Fitting a helical minibinder to a mixed hydrophobic and polar surface

A binder for this site on 2-(5''-triphosphoribosyl)-3'-dephosphocoenzyme-A synthase, from Pseudomonadota, faces a chemically mixed surface. The target's helices present leucines and aromatic rings, flatter stretches of glycine and alanine, and scattered charges. Nonpolar side chains have to fit these contours without crowding them or cutting polar groups off from water.

The target sequence is: MNTHRGAIFAFGLLSAAIGRLLARGEPLEQNRICDQVARLSRNIVAHELSAKKAGKLTKSETHFQCYGLSGARGEAESGFRTVRTQALPVFNRVVQEHDDTHLALLQTLLHLMAWNDDTNLVSRGGLEGLYYVQQQAQKLLWQGGVLVEGGIEAMQSLDDELILRNLSPGGSADLLAVTWFLSHFPAGSLYPE

The starting design, a 91-residue minibinder that meets the target with two helices, is: DDDDDEEEALFIKVVKAAKEGLKKILKKFADVQELLYFVFTARRNGDDEEEYERYKRRLEEKQKDLFDETLDFGKEVAEIEKEEDEEDDDD

This is the structural model for those sequences.
Amino acid sequence: MNTHRGAIFAFGLLSAAIGRLLARGEPLEQNRICDQVARLSRNIVAHELSAKKAGKLTKSETHFQCYGLSGARGEAESGFRTVRTQALPVFNRVVQEHDDTHLALLQTLLHLMAWNDDTNLVSRGGLEGLYYVQQQAQKLLWQGGVLVEGGIEAMQSLDDELILRNLSPGGSADLLAVTWFLSHFPAGSLYPE
Amino acid sequence: DDDDDEEEALFIKVVKAAKEGLKKILKKFADVQELLYFVFTARRNGDDEEEYERYKRRLEEKQKDLFDETLDFGKEVAEIEKEEDEEDDDD
């Protein structure tokens, strides 16, 4: 089950980034945490390649594991770019406008399903499965997502369709948890270069 | 490959410390994701408003548990990094 590896990767890196910032006496801010995640993810990937003799299955370019790790790896290497540019702005706006954290989580998940290249969907339904979920989520968002009357029911109907198709947006759910976690810290510098 | 014994010892030390913290985080994460799904589906399954609010409160509790555990593991990682830096210098 790829959800365990994605969760370990994301929250392990968040913990390590925080630990490094704490050890250096630096403030815990979204931008600083994410920048450290980017730095640490390169080191962890290099370490896993050194230890892959124990895995042996991934000694060559194994498409399945590389693509799965590349999805979470790509997001981590970018410092959670999808979270920072897509999910956090949506989450914060909905919380501010509706004072409803659960509504914000649902709307943010729709945005992640619409734009995140979720490798769990690819693993289960190929690129066709990924594009189907993205298109359906985008369609719901064009109609207002969960912020309009009937929106939650429409999202539940999509969930039923995903179950029938054996599709699960686990990567997007992982990024939602990351989004919620990061929302507890101030943004920090908006333009770190 | 030739230095597998030294790499294995370091890897085991890191995995042992990371394994305990990551297991706690993984359990908290799984609880959060399960409750998120229950809150998402509660009205559809015929649950009344009281049970919906109960699921929301439990979700918030598990989210806080996940947050706290992630910070605690970060502190543990910080100590591991300090210990490795100091072994070369201070013995």

All structures and binding outcomes here are computed predictions, and none comes from the lab. Each variant is built on the working design, meaning the best one so far, and compared with it. Replacements are always in the binder.

We begin with I12L, in the first helix, where isoleucine makes no lasting contact with the target. The variant is predicted to match the starting design as a binder. Leucine finds no partner either, so exchanging these isomers probably matters little, despite a few shifted contacts elsewhere. The working design keeps I12.

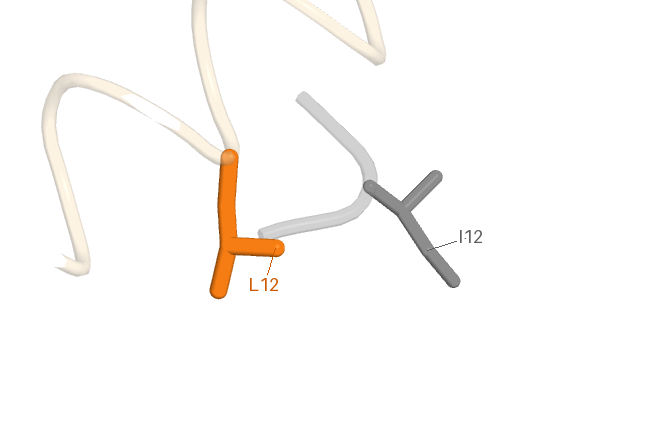
Close-up of I12L with the old binder laid onto the new pose, the old side chain gray and the new one orange; target residues, blue in close-ups, are too distant to appear. The close-ups each come from a single predicted structure, whose polar contacts are dashed; the text counts only contacts that most of the models share.

F29S replaces a first-helix ring that lies against the target's A7, F11, D174 and A177. With serine, predicted binding comes out weaker, and the variant has no reliable placement on the target. A small hydroxyl side chain presumably cannot cover the mostly nonpolar patch that the ring spans. F29 stays.

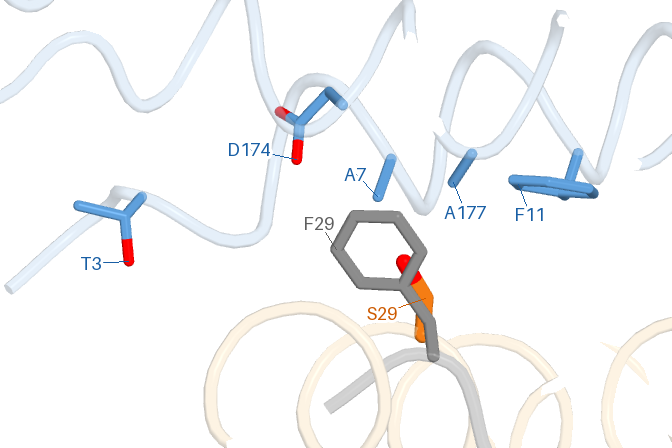
F29S, shown with target residues T3, A7, F11, D174 and A177.

The next variant pairs D1E, at the binder's free tip, with L71R, in the second helix, where leucine touches the target's I18. Predicted binding suffers badly, and the position of the binder becomes uncertain. Putting a charge against a hydrophobic partner is the likelier cause, although the replacements are not tested separately. Neither is kept.

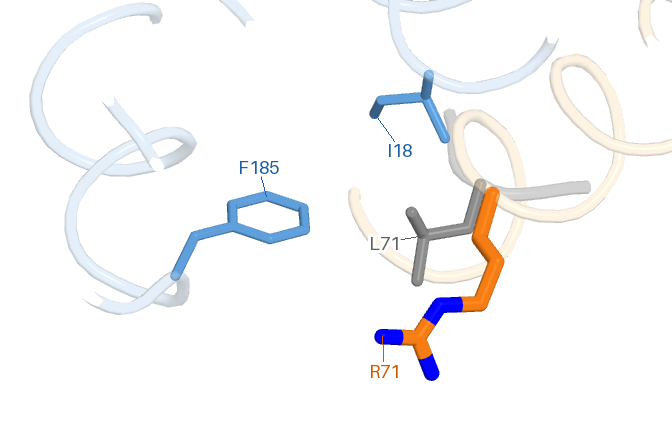
L71R, shown with target residues I18 and F185.

L36F changes a first-helix leucine that only grazes the target's L105 and L176. If it is introduced, binding is expected to improve greatly. The phenylalanine settles against both of those leucines and also reaches the target's H102, L106 and L109. The larger ring appears to fill a hydrophobic hollow that leucine leaves partly empty, and since it is the only replacement, the credit belongs to it. F36 joins the working design.

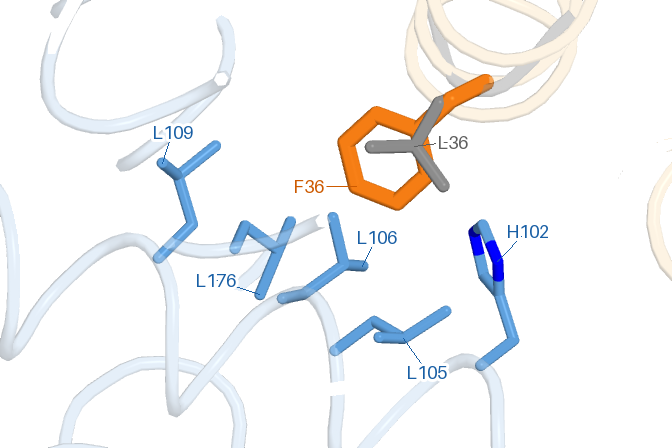
L36F, shown with target residues H102, L105, L106, L109 and L176.

A30L and L66F come together. A30, in the first helix, has no regular partner, while L66, in the second, rests on the target's F11. With both, the binder is predicted to grip the target better. L30 now reaches the target's H4, and F66 keeps the F11 contact while adding the target's W180. Extra buried surface and contact between aromatic rings could outweigh the hydrogen bond lost between binder Q33 and the backbone of target A173. The gain cannot be divided between the replacements, and both carry forward.

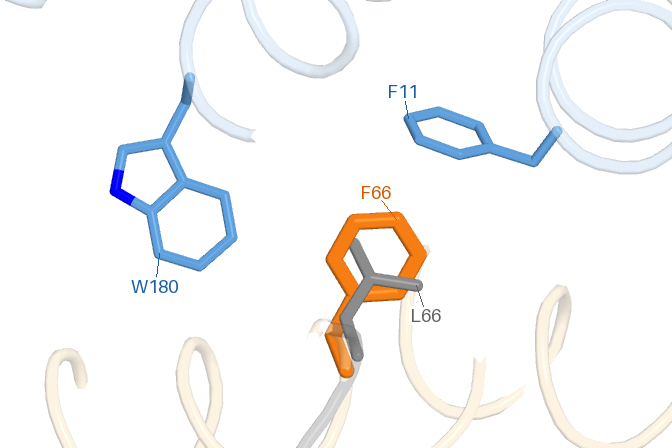
L66F, shown with target residues F11 and W180.

F67A and G74Q both alter the second helix. F67 sits among the target's W180, F181, H184 and F185, while G74 lightly brushes its S15, I18, G19 and L22. The working design is predicted to remain by far the better binder, and the variant finds no dependable binding position. Alanine gives up a ring in an aromatic cluster, and glutamine adds bulk where the helices may run close together. Either could explain the result, and both are dropped.

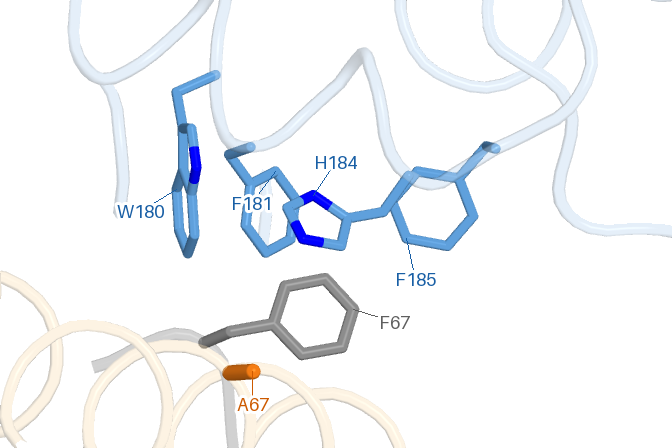
F67A, with the variant laid onto the earlier design's pose beside target residues W180, F181, H184 and F185.

L26I reshapes a first-helix side chain that touches the target's H4 and I8. Modelled binding comes out about equal to that of the working design. Isoleucine holds on to I8 and trades H4 for the target's A7, which suggests that this patch accepts either aliphatic shape. L26 remains.

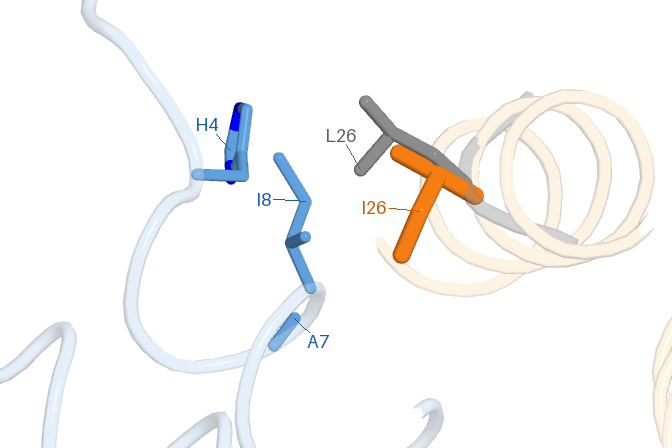
L26I, shown with target residues H4, A7 and I8.

A78V and K82R lie toward the end of the second helix. A78 nestles against the target's G19, L22 and A23, and K82 also touches A23. Here predicted binding suffers heavily. Neither new residue maintains contact with the target. Valine's branched side chain may push the helix away from this flat surface, though arginine could share the blame. Both replacements are discarded.

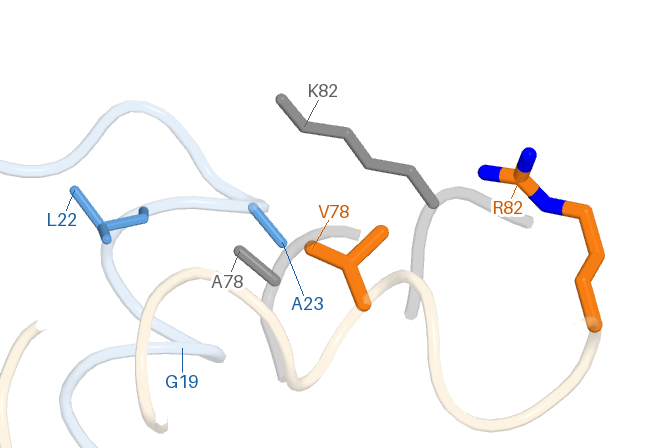
A78V and K82R, shown with target residues G19, L22 and A23.

D4Q and R44K affect opposite ends of the first helix, where D4 forms a salt bridge with the target's R42 and R44 forms one with its D160. If both are introduced, binding is expected to stay about the same. Q4 loses its charge pairing but still touches R42, while K44 preserves the bridge to D160 and leans on the target's Q156. The bridge at position 4 therefore seems to contribute little, unless the effects cancel. The working design is unchanged.

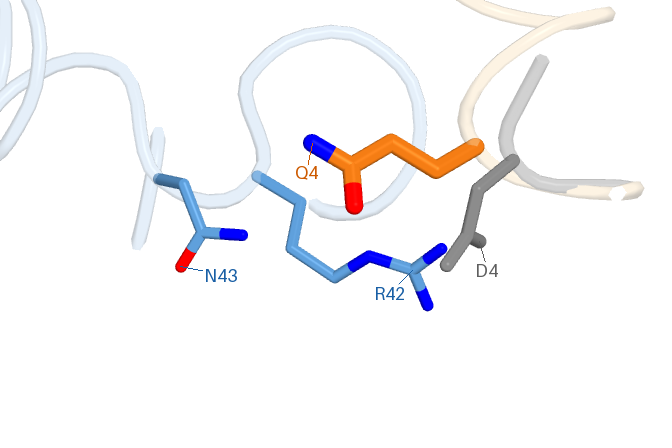
D4Q, shown with target residues R42 and N43.

A78Q, made alone, replaces the alanine facing the target's G19, L22 and A23. With glutamine, the binder's predicted grip is worse. Q78 retains all those contacts and even adds a hydrogen bond to the backbone of target L22, so the contacts themselves do not explain the decline. One possibility is that a long polar side chain is costly to fit into a space suited to a methyl group. A78 stays.

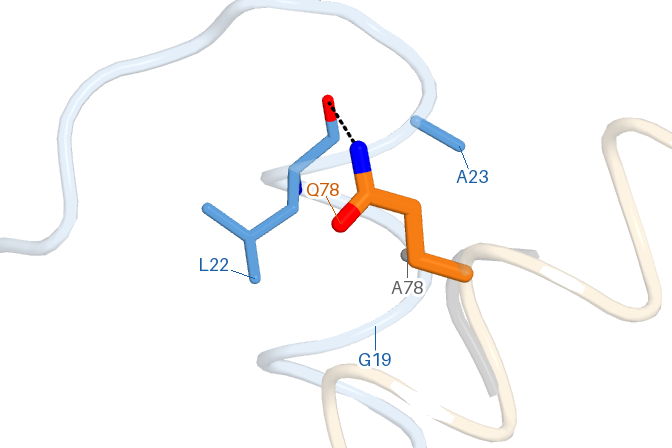
A78Q, shown with target residues G19, L22 and A23.

F66I exchanges the ring lying against the target's F11 and W180 for a branched aliphatic side chain. The working design is predicted to be much the stronger binder, and the variant cannot be placed with confidence. Hydrophobicity alone seems insufficient here. Leucine supports a bound complex in earlier designs, so isoleucine's branching next to the backbone may matter as well as the missing ring. F66 is retained.

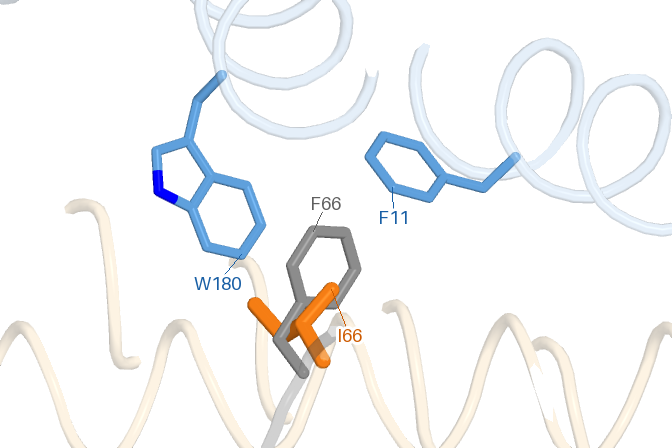
F66I, shown with target residues F11 and W180.

T70I changes a second-helix threonine that touches the target's F181 and makes a backbone hydrogen bond with its S15. Computed binding comes out roughly level with the working design. Isoleucine keeps both interactions and adds contact with the target's F11. The threonine hydroxyl appears dispensable, yet the extra nonpolar surface brings no clear benefit, so T70 stays.

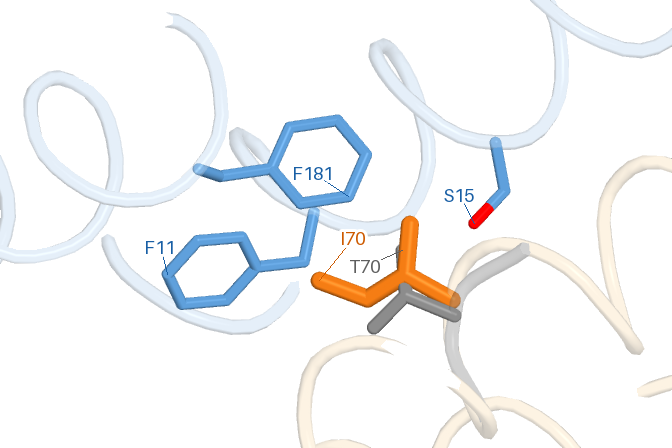
T70I, shown with target residues F11, S15 and F181.

L10S is combined with A78V. L10, in the first helix, only skims the target's R20, while A78 faces its G19, L22 and A23. Predicted binding suffers. S10 has no persistent partner, and although V78 keeps alanine's contacts this time, binder K82 loses touch with target A23. Every variant that enlarges position 78 fares worse, which points to limited room, but valine is never tested alone and L10S may contribute. Neither is adopted.

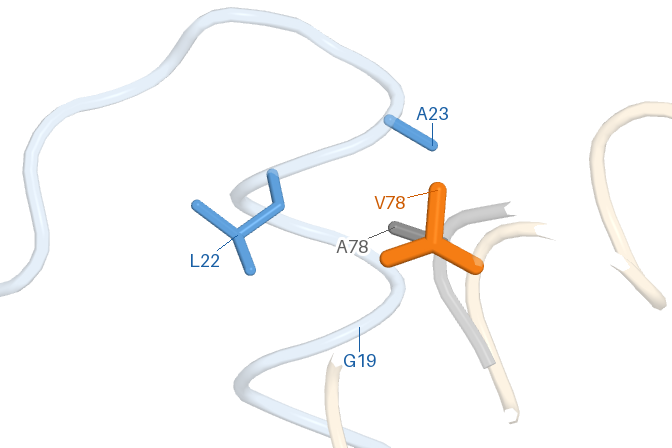
A78V, shown with target residues G19, L22 and A23.

R44A and V77I alter one residue in each helix. In the working design, R44 pairs with the target's D160 and V77 touches its G19. If both are introduced, binding is predicted to improve. I77 spreads across the target's S15, A16 and G19, while A44 gives up the salt bridge and rests against the target's Q156. Nearby, binder R43 gains a salt bridge with target D100 and a hydrogen bond to H102, and binder F40 picks up target I152 while losing its backbone hydrogen bond to Q156. The benefit could come from isoleucine's wider coverage, from this rearrangement, or from both. Both replacements enter the working design.

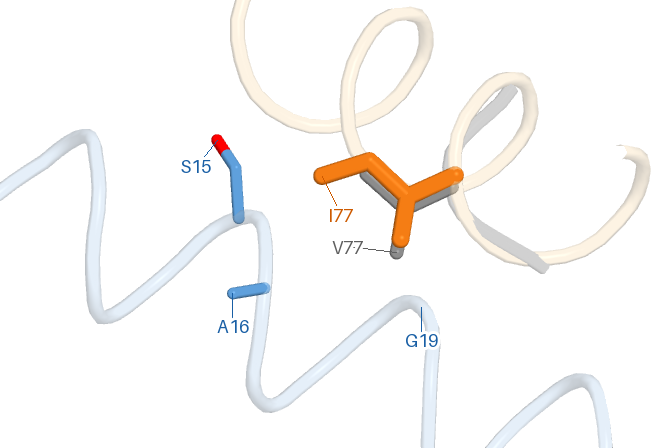
V77I, shown with target residues S15, A16 and G19.

F11I and F29H both fall in the first helix. The binder's F11 has no consistent partner at this stage, whereas F29 lies against the target's A7, F11 and A177. With this pair, the modelled grip is far worse. H29 makes no lasting contact, I11 meets the target's L40, and binder F36 and F40 lose some of their partners, suggesting that the binder has shifted. As with serine, a more polar residue seems a poor substitute at position 29, although F11I may play a part. Both are set aside.

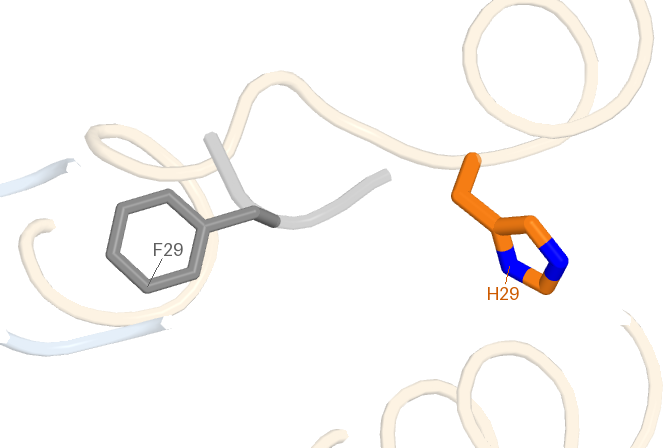
F29H, with the old binder laid onto the new pose and no target residue close enough to be drawn.

T70L and E84A are in the second helix, where T70 touches the target's F181 and has its backbone hydrogen bond with S15, and E84 has no regular partner. The variant is expected to bind about as well as the working design. Like isoleucine, leucine preserves those interactions and adds the target's F11, while A84 stays clear of the target. Position 70 again looks tolerant, and neither replacement is carried forward.

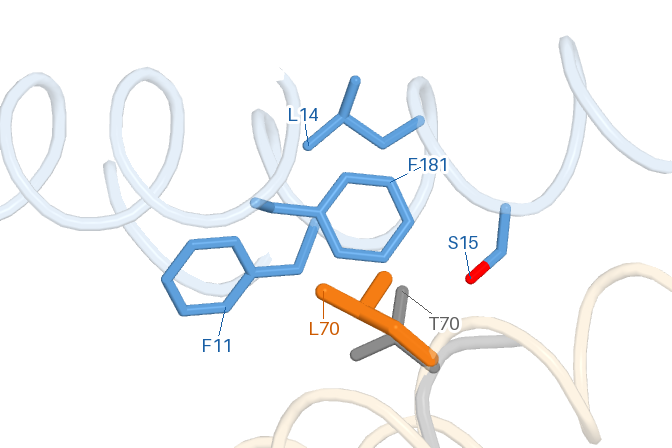
T70L, shown with target residues F11, L14, S15 and F181.

E8D and V15L change first-helix residues that make no sustained contact with the target. Predicted binding comes out about equal to the working design. D8 just brushes the target's N43 and L15 remains unengaged, as seems reasonable for conservative changes outside the main interface. Neither is kept.

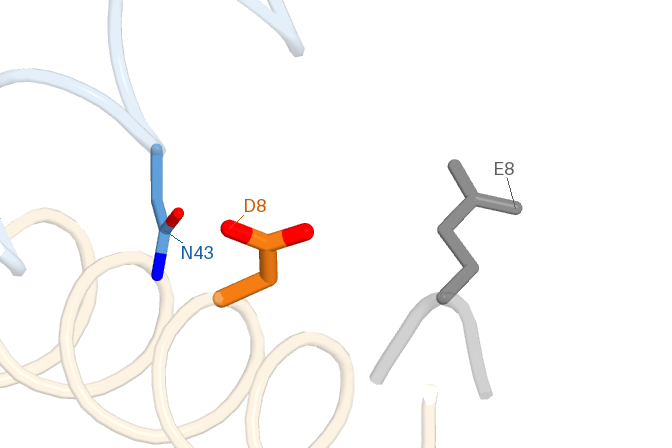
E8D, with the old binder laid onto the new pose beside target residue N43.

The best design overall carries A30L, L36F, R44A, L66F and V77I. It is predicted to bind far better than the starting design, with a confidently modelled interface.

Its sequence is: DDDDDEEEALFIKVVKAAKEGLKKILKKFLDVQELFYFVFTARANGDDEEEYERYKRRLEEKQKDFFDETLDFGKEIAEIEKEEDEEDDDD

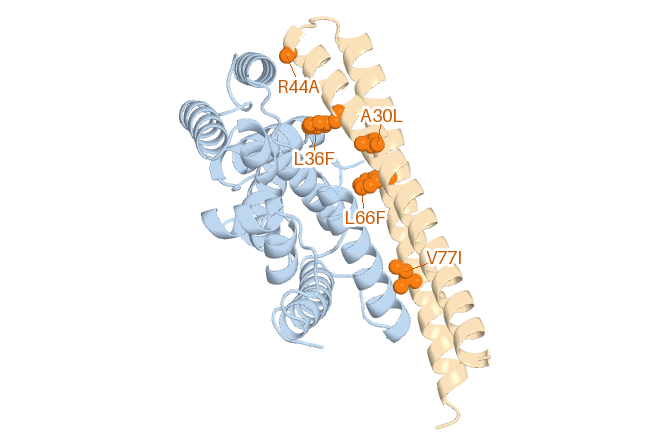
The whole final complex, with the target pale blue, the binder pale orange and the side chains that differ from the start as orange spheres.

For this target, the predictions favor a binder anchored by phenylalanines. The clearest cases are F36 in the leucine-lined hollow beside target H102, F29 over target A7, F11 and A177, and F66 against target F11 and W180. F67 in the aromatic cluster also looks worth preserving, though it is only changed alongside another replacement, and F40 adds nonpolar contact that goes untested.

Around these rings, the predictions favor aliphatic side chains sized to the available space: leucine or isoleucine at 26, alanine at 78 and, on the evidence of paired replacements, leucine at 30 and isoleucine at 77. Position 70 accepts threonine, isoleucine or leucine. Binder Y37, R43 and E81 supply polar links to target D159, D100 and R20 respectively, while the salt bridge from position 44 appears expendable. The changes to avoid, as modelled, are polar residues at 29, isoleucine at 66 and added bulk at 78, and more tentatively a charge at 71 or a large side chain at 74.